Student: The target is a DUF4840 domain-containing protein from Bacteroidales.

Target sequence: MKTKNLFGILILFLSALSLTSCNKDEEGFSKEEIQQMLFDMKGTYHGTVQVDYYHGASITELQNAIAVSRDSLKFNMSLLPYVELISDEGLSERLREIGEVEVVAGYDFHQSDGRNINFGLRPKDVDVLGGYGAPSSIRIVFAQTFGGDAEVGNNFIMFNISPLELWVNGKKYEDFPRLVYHFRGNYE

Starting minibinder: SAEVESIKEELRILGKQNIHVGKIVYNLFDGPGDIAKMQEESKKLSKSTKKRFISLLKKLARALARQ

A model of the two together, with the target as the first chain:
Amino acid sequence: MKTKNLFGILILFLSALSLTSCNKDEEGFSKEEIQQMLFDMKGTYHGTVQVDYYHGASITELQNAIAVSRDSLKFNMSLLPYVELISDEGLSERLREIGEVEVVAGYDFHQSDGRNINFGLRPKDVDVLGGYGAPSSIRIVFAQTFGGDAEVGNNFIMFNISPLELWVNGKKYEDFPRLVYHFRGNYE
Amino acid sequence: SAEVESIKEELRILGKQNIHVGKIVYNLFDGPGDIAKMQEESKKLSKSTKKRFISLLKKLARALARQ
């Protein structure tokens, strides 16, 4: 086929996938295998986070630290990339005041070959309650379809997180900008 | 674009880790783009692998749309 259109083929394939839910060859990892992957990844990693608009160019690059524990991935996520993008000035200033939030995510391990571990992430909702005299409570809901890779031999981790929804006092904020945070770090 | 190439690389890495993903990625990037064959291979993926794979494909589609 001389006129292959990658985008067109990809869209057709994605549409075909949405019409099927069969999973005949699912295999889980044993408890021992999961524990070994968690042990191999355990540590504190330092590096950068690149924040991109979901369909666009890079917005910013920040420093970050990532902690991998026995049961979860923990990291601080800056809210500052949203400050310039959110048109509601009160909300924008609230997010600037908060600055960053701690995110905790569980793993969904997909593959391991002893050197590279591929995983999905299940980031938990983040709640920031209103303070003294401030009524605003903020909830951030994350897309559950992103994940990452660990290169055990190189002490390297990378993963993607995308805030999907922002809720202010129980009401969903319309037109919430879609950003993707690309975390990467090395174990020191 | 650098974004498109980065996402393609993530897909190639996943394809090295899973032969069925690898066959689909080859067909998509370097092969004829045979939807039926790609769909047949996708039925052989575990639920969790398919979830990660679809996430990357959607990311690629959006990146291509921005070019």

Tutor: Every structure and effect described here comes from computational prediction rather than measurement.

Student: The first round puts arginine in place of the binder's Lys51, which has no steady target contact. What happens?

Tutor: Predicted affinity stays about level. The pose shifts, but arginine finds no lasting partner either, so Lys51 stays.

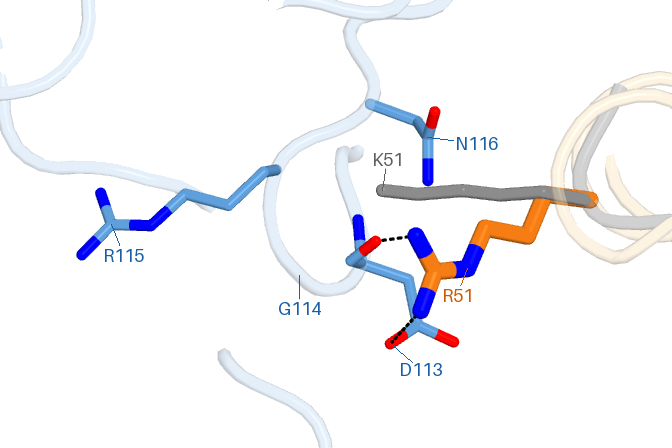
Arginine (orange) in place of Lys51 (gray), superimposed near target Asp113 to Asn116 (blue). Only one of the repeated predictions is pictured each time, with dashes for its possible hydrogen bonds; some don't hold up in repeat predictions, and the text doesn't count them.

Student: What about asparagine in place of Lys44 and histidine in place of Arg62? Neither original holds a contact.

Tutor: Predicted affinity hardly moves, and both are dropped. The variant's placement is too uncertain to read contacts from.

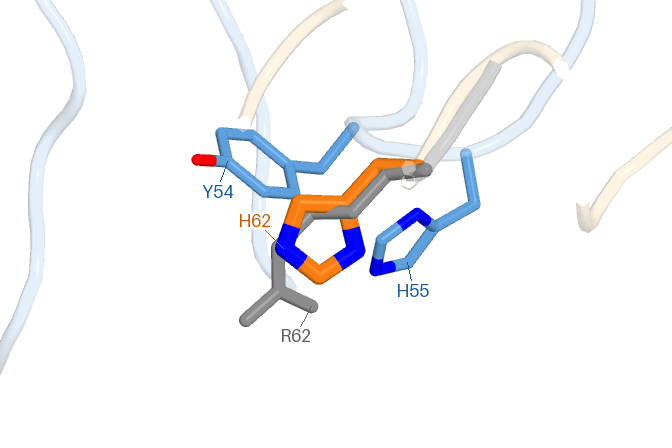
Histidine in place of Arg62, overlaid near target Tyr54 and His55.

Student: And threonine in place of Glu3, unengaged in the first helix?

Tutor: There is no real change in predicted affinity. The binder repositions, but threonine also stays unengaged, so the baseline stands.

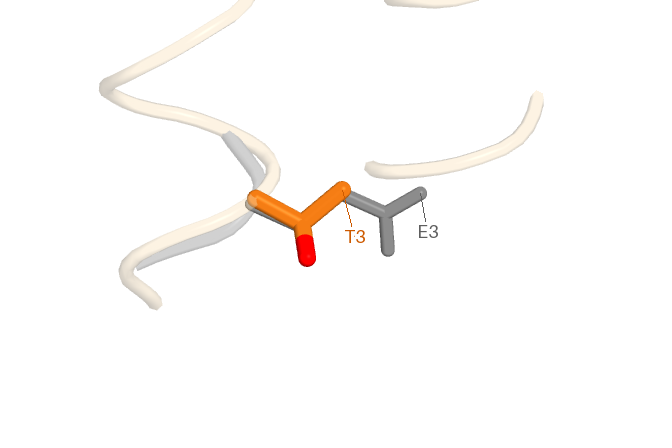
Threonine in place of Glu3, with no target residue nearby.

Student: Threonine in place of Arg66, which has no steady partner?

Tutor: Predicted affinity is much the same, with no reliable pose to interpret. Arg66 remains.

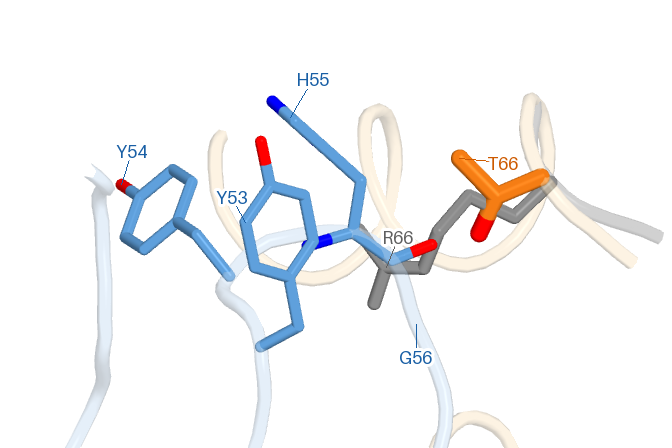
Threonine in place of Arg66, overlaid near target Tyr53 to Gly56.

Student: Binder Phe29 rests against target Leu6 and makes a backbone hydrogen bond to target Lys4. What does leucine in its place do?

Tutor: It leaves predicted affinity about even and is not kept. Both contacts survive a shift in pose, suggesting that neither needs an aromatic ring.

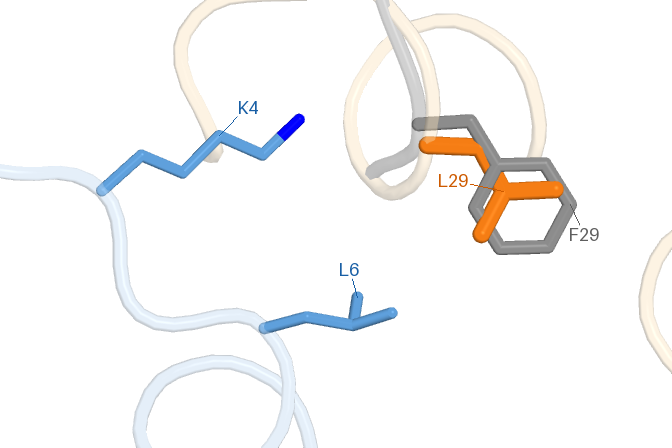
Leucine in place of Phe29, beside target Lys4 and Leu6.

Student: What about lysine in place of the unpartnered Glu3?

Tutor: Reversing the charge makes little difference to predicted affinity, and the pose is uncertain. We keep the starting design.

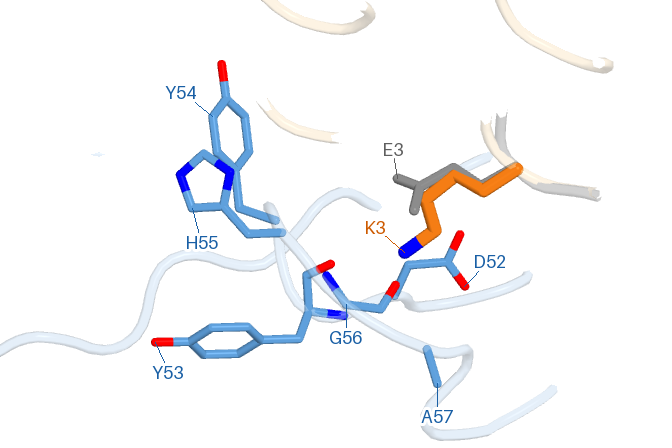
Lysine in place of Glu3, overlaid near target Asp52 to Ala57.

Student: Next is phenylalanine in place of both Ile35 and Leu57. Ile35 touches target Ile9, Leu12 and Phe13, while Leu57 touches target Leu10, Phe13 and Leu14.

Tutor: Predicted affinity falls, so the pair is discarded. No dependable pose emerges. Two rings may crowd the target's hydrophobic helix, but neither can be blamed individually.

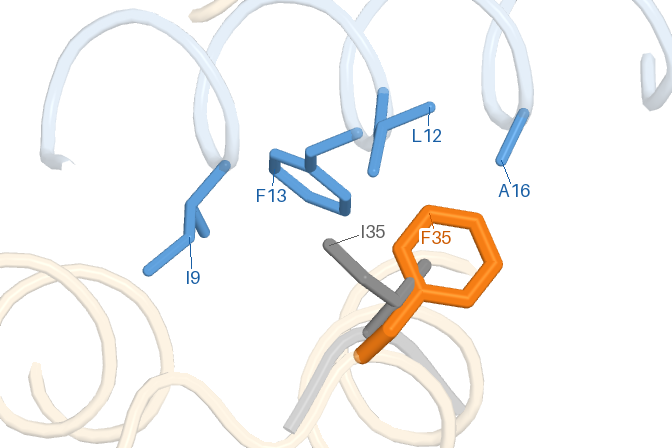
Phenylalanine in place of Ile35, overlaid near target Ile9, Leu12, Phe13 and Ala16.

Student: And histidine in place of Lys8, which only grazes target Leu6?

Tutor: Predicted affinity rises sharply, and this becomes the baseline. His8 has no steady contact, but the binder settles differently. Its Glu5 forms a salt bridge with target Arg178, and its Glu9 meets target Phe146 and hydrogen-bonds to the backbone of target His55. The benefit seems indirect, and the contacts don't explain why histidine prompts the move.

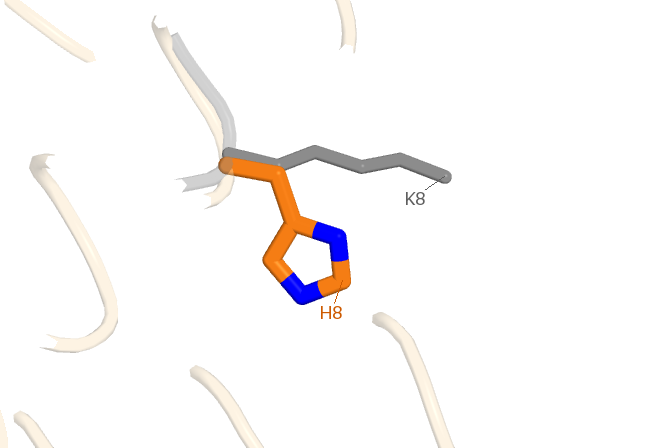
Histidine in place of Lys8, with no target residue nearby.

Student: Now aspartate in place of Pro32, which brushes target Lys4, and isoleucine in place of Met38, which lies against target Ile9 and Phe13?

Tutor: Predicted affinity falls steeply, and both are rejected. Asp32 holds no contact, and Ile38 reaches only Phe13. Binder Ile24 also loses Phe13, while binder Leu28 loses Ile9 and its backbone bond to Lys4. Removing a rigid loop proline or a long, flexible methionine could each loosen this region.

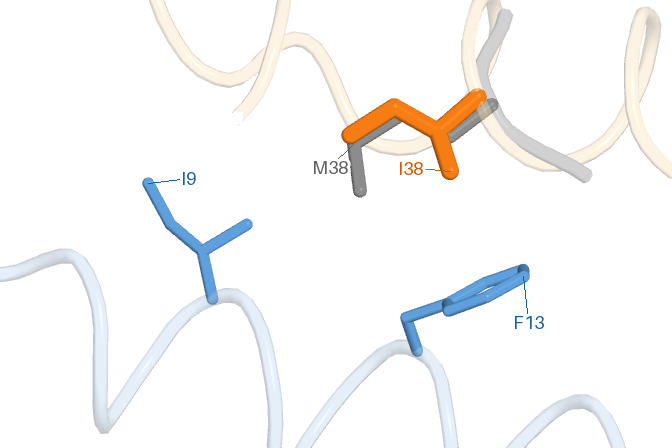
Isoleucine in place of Met38, beside target Ile9 and Phe13.

Student: What about glutamate in place of Arg52, which leans on target His110?

Tutor: Predicted affinity rises, giving a new baseline. Glu52 has no steady partner, and the pose changes again. Binder Lys58 now touches and hydrogen-bonds to target Asn118, and binder Arg62 reaches target Asp149. The first helix gives up its Arg178 salt bridge and its contacts with target Thr145 and Leu164. The likely benefit is a better seat for the fourth helix against the target's strands.

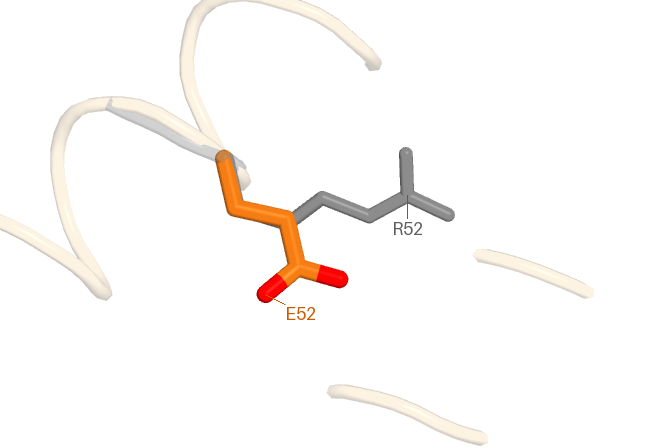
Glutamate in place of Arg52, with no target residue nearby.

Student: Then alanine in place of Leu57 and valine in place of Ala65? Leu57 covers target Leu10, Phe13 and Leu14, and Ala65 meets target Phe7, Phe156 and Met158.

Tutor: There is a large fall in predicted affinity, so neither is kept. In a shifted pose, Ala57 retains only Leu14 and Val65 only Phe7, while binder Lys58 loses Leu14 and Asn118. Alanine may leave a hollow, and valine may be too bulky, but their effects can't be separated.

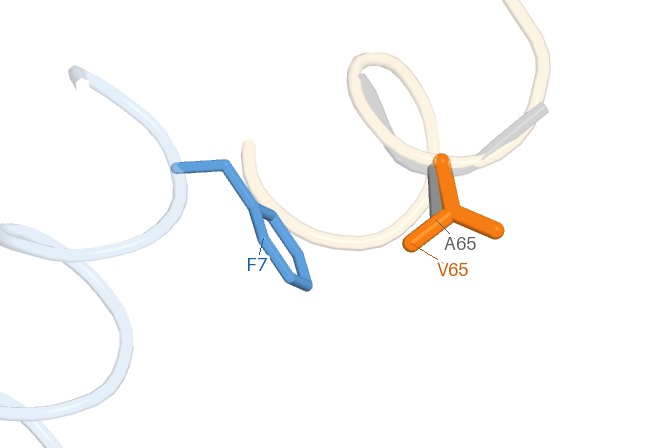
Valine in place of Ala65, beside target Phe7.

Student: Arginine in place of Leu64, which sits against target Leu6 and Phe7?

Tutor: Predicted affinity falls a long way, and Leu64 stays. Arginine touches the same residues, but probably pays for bringing a charge onto a greasy surface.

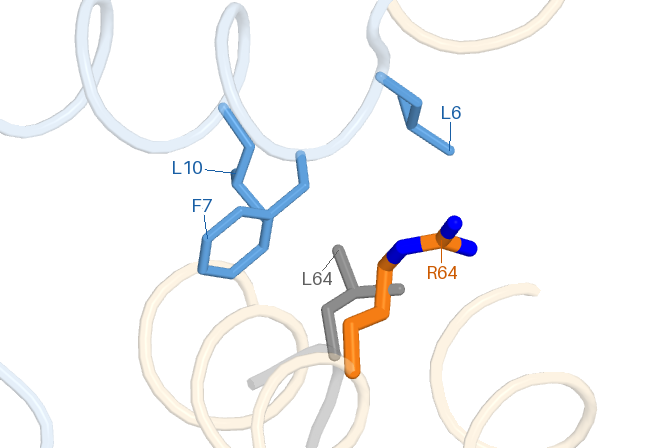
Arginine in place of Leu64, beside target Leu6, Phe7 and Leu10.

Student: What about valine in place of Ile35 and arginine in place of Lys58? Ile35 contacts target Ile9, Leu12, Phe13 and His55. Lys58 touches target Leu14 and Asn118, hydrogen-bonding to the latter.

Tutor: Together they make predicted affinity rise, and both enter the baseline. Val35 lets go of Ile9 only. Arg58 still touches both partners, but trades the hydrogen bond for a salt bridge with target Asp149. That charge pairing is a plausible cause, though neither replacement appears alone.

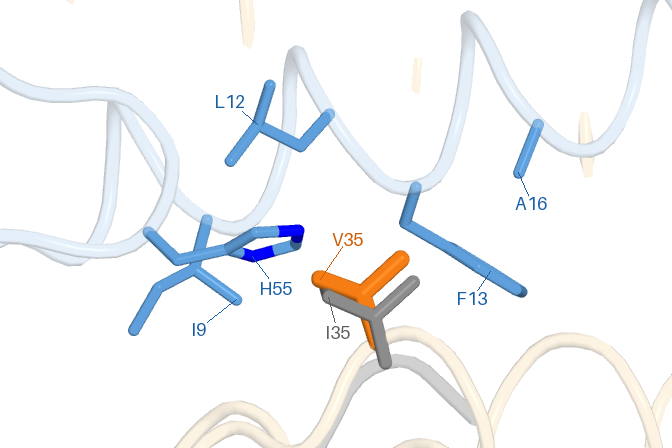
Valine in place of Ile35, among target Ile9, Leu12, Phe13, Ala16 and His55.

Student: Binder Arg66 now touches target Phe156 and forms a salt bridge with target Glu151. What about leucine in its place?

Tutor: Predicted affinity falls heavily, so the baseline holds. Leucine keeps Phe156 but loses Glu151. The salt bridge appears important, and its absence from the starting pose may explain why threonine is tolerated there.

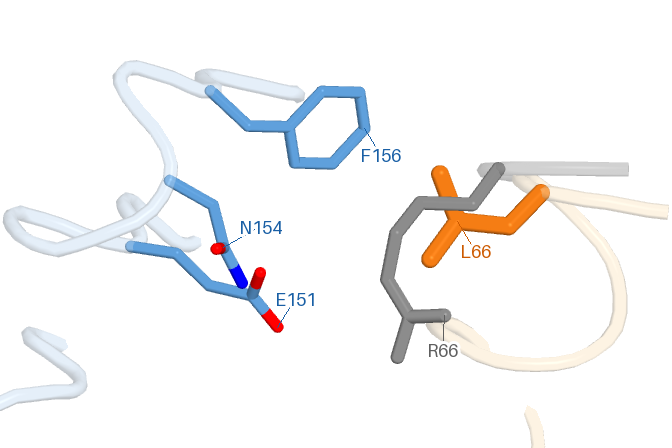
Leucine in place of Arg66, near target Glu151, Asn154 and Phe156.

Student: And isoleucine in place of that same Arg66?

Tutor: The fall in predicted affinity is large again, and arginine stays. Isoleucine also reaches only Phe156, suggesting that hydrophobic contact cannot substitute for the charge pair.

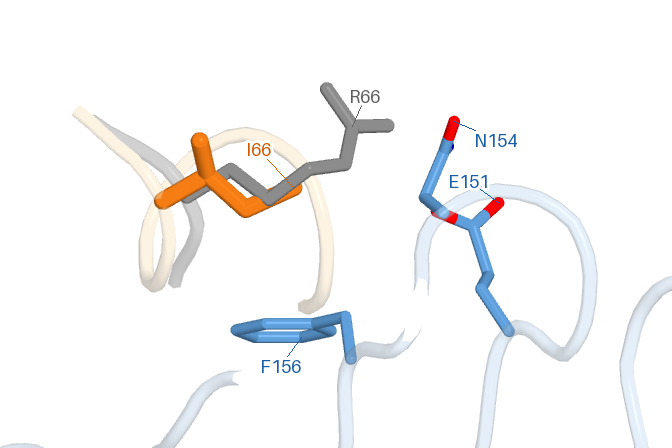
Isoleucine in place of Arg66, near target Glu151, Asn154 and Phe156.

Student: Phenylalanine in place of Gly31, a loop residue with a backbone hydrogen bond to target Lys4?

Tutor: Predicted affinity is essentially unchanged, and glycine remains. Phe31 makes no steady contact, so that particular bond seems dispensable.

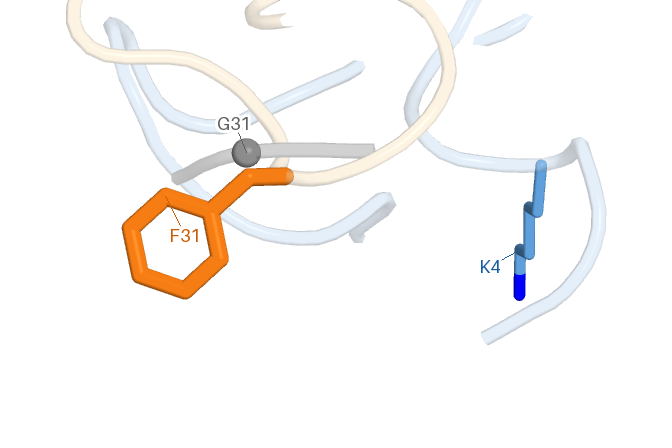
Phenylalanine in place of Gly31, near target Lys4.

Student: Isoleucine in place of Leu64, against target Leu6 and Phe7?

Tutor: Predicted affinity holds roughly steady, so the baseline does too. Isoleucine keeps both contacts. Given the arginine result, hydrophobicity probably matters more here than exact shape.

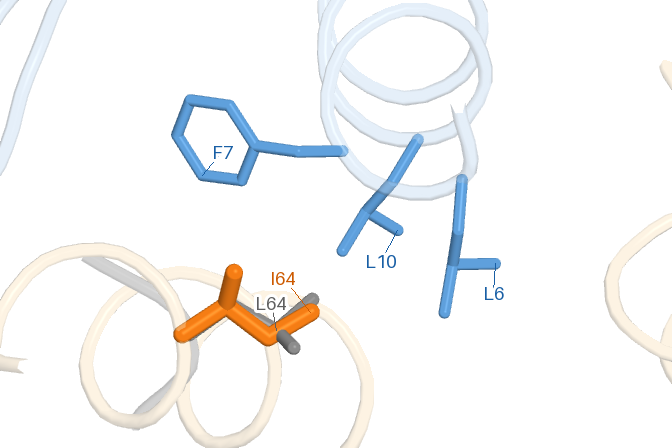
Isoleucine in place of Leu64, beside target Leu6, Phe7 and Leu10.

Student: And tyrosine in place of Leu57, nestled among target Leu10, Phe13 and Leu14?

Tutor: Predicted affinity falls markedly, and leucine stays. Tyrosine keeps all three neighbours, so lost contacts don't explain it. Its bulk or polar hydroxyl may fit poorly. The paired rounds with phenylalanine and alanine are also consistent with a leucine-sized space.

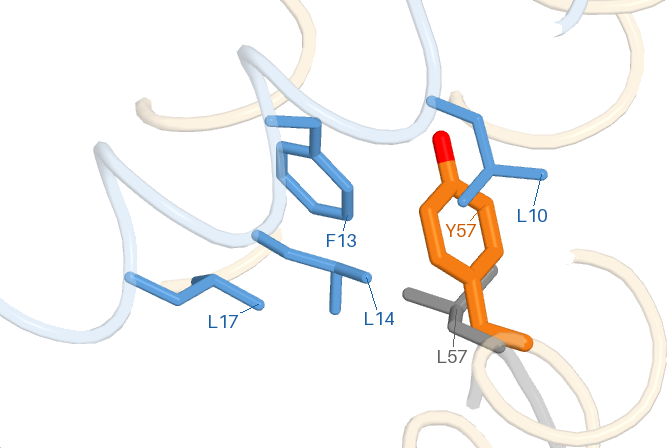
Tyrosine in place of Leu57, among target Leu10, Phe13, Leu14 and Leu17.

Student: Which design is best overall?

Tutor: The one carrying His8, Glu52, Val35 and Arg58. Its predicted affinity is far above the start's, and its interface is modelled with confidence.

Final sequence: SAEVESIHEELRILGKQNIHVGKIVYNLFDGPGDVAKMQEESKKLSKSTKKEFISLLRKLARALARQ

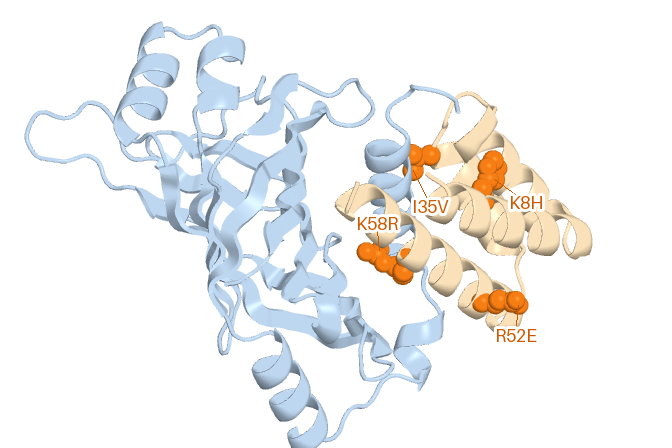
The final complex, with the target pale blue, the binder pale orange and the replaced side chains as orange spheres.

Student: So what does this target want from a binder?

Tutor: The predictions favor hydrophobic cover for the target's helix from Leu6 to Leu17, supplied by binder residues including Ile24, Leu28, Val35, Met38, Phe53, Leu57 and Leu64. Leucine suits binder position 57, and either leucine or isoleucine suits 64. Small Ala65 fits against target Phe7, Phe156 and Met158, though the evidence on its size comes from a paired replacement.

Beside that patch, they favor positive side chains facing the target's acidic residues: binder Arg58 with Asp149, Arg62 and Arg66 with Glu151, and Lys47 with Glu26. Of these, Arg66 has the clearest support. His8 and Glu52 appear to help indirectly, through the pose.

They disfavor tyrosine at binder position 57, arginine at 64, a hydrophobic replacement for Arg66 once it pairs with Glu151, and aspartate at 32 combined with isoleucine at 38.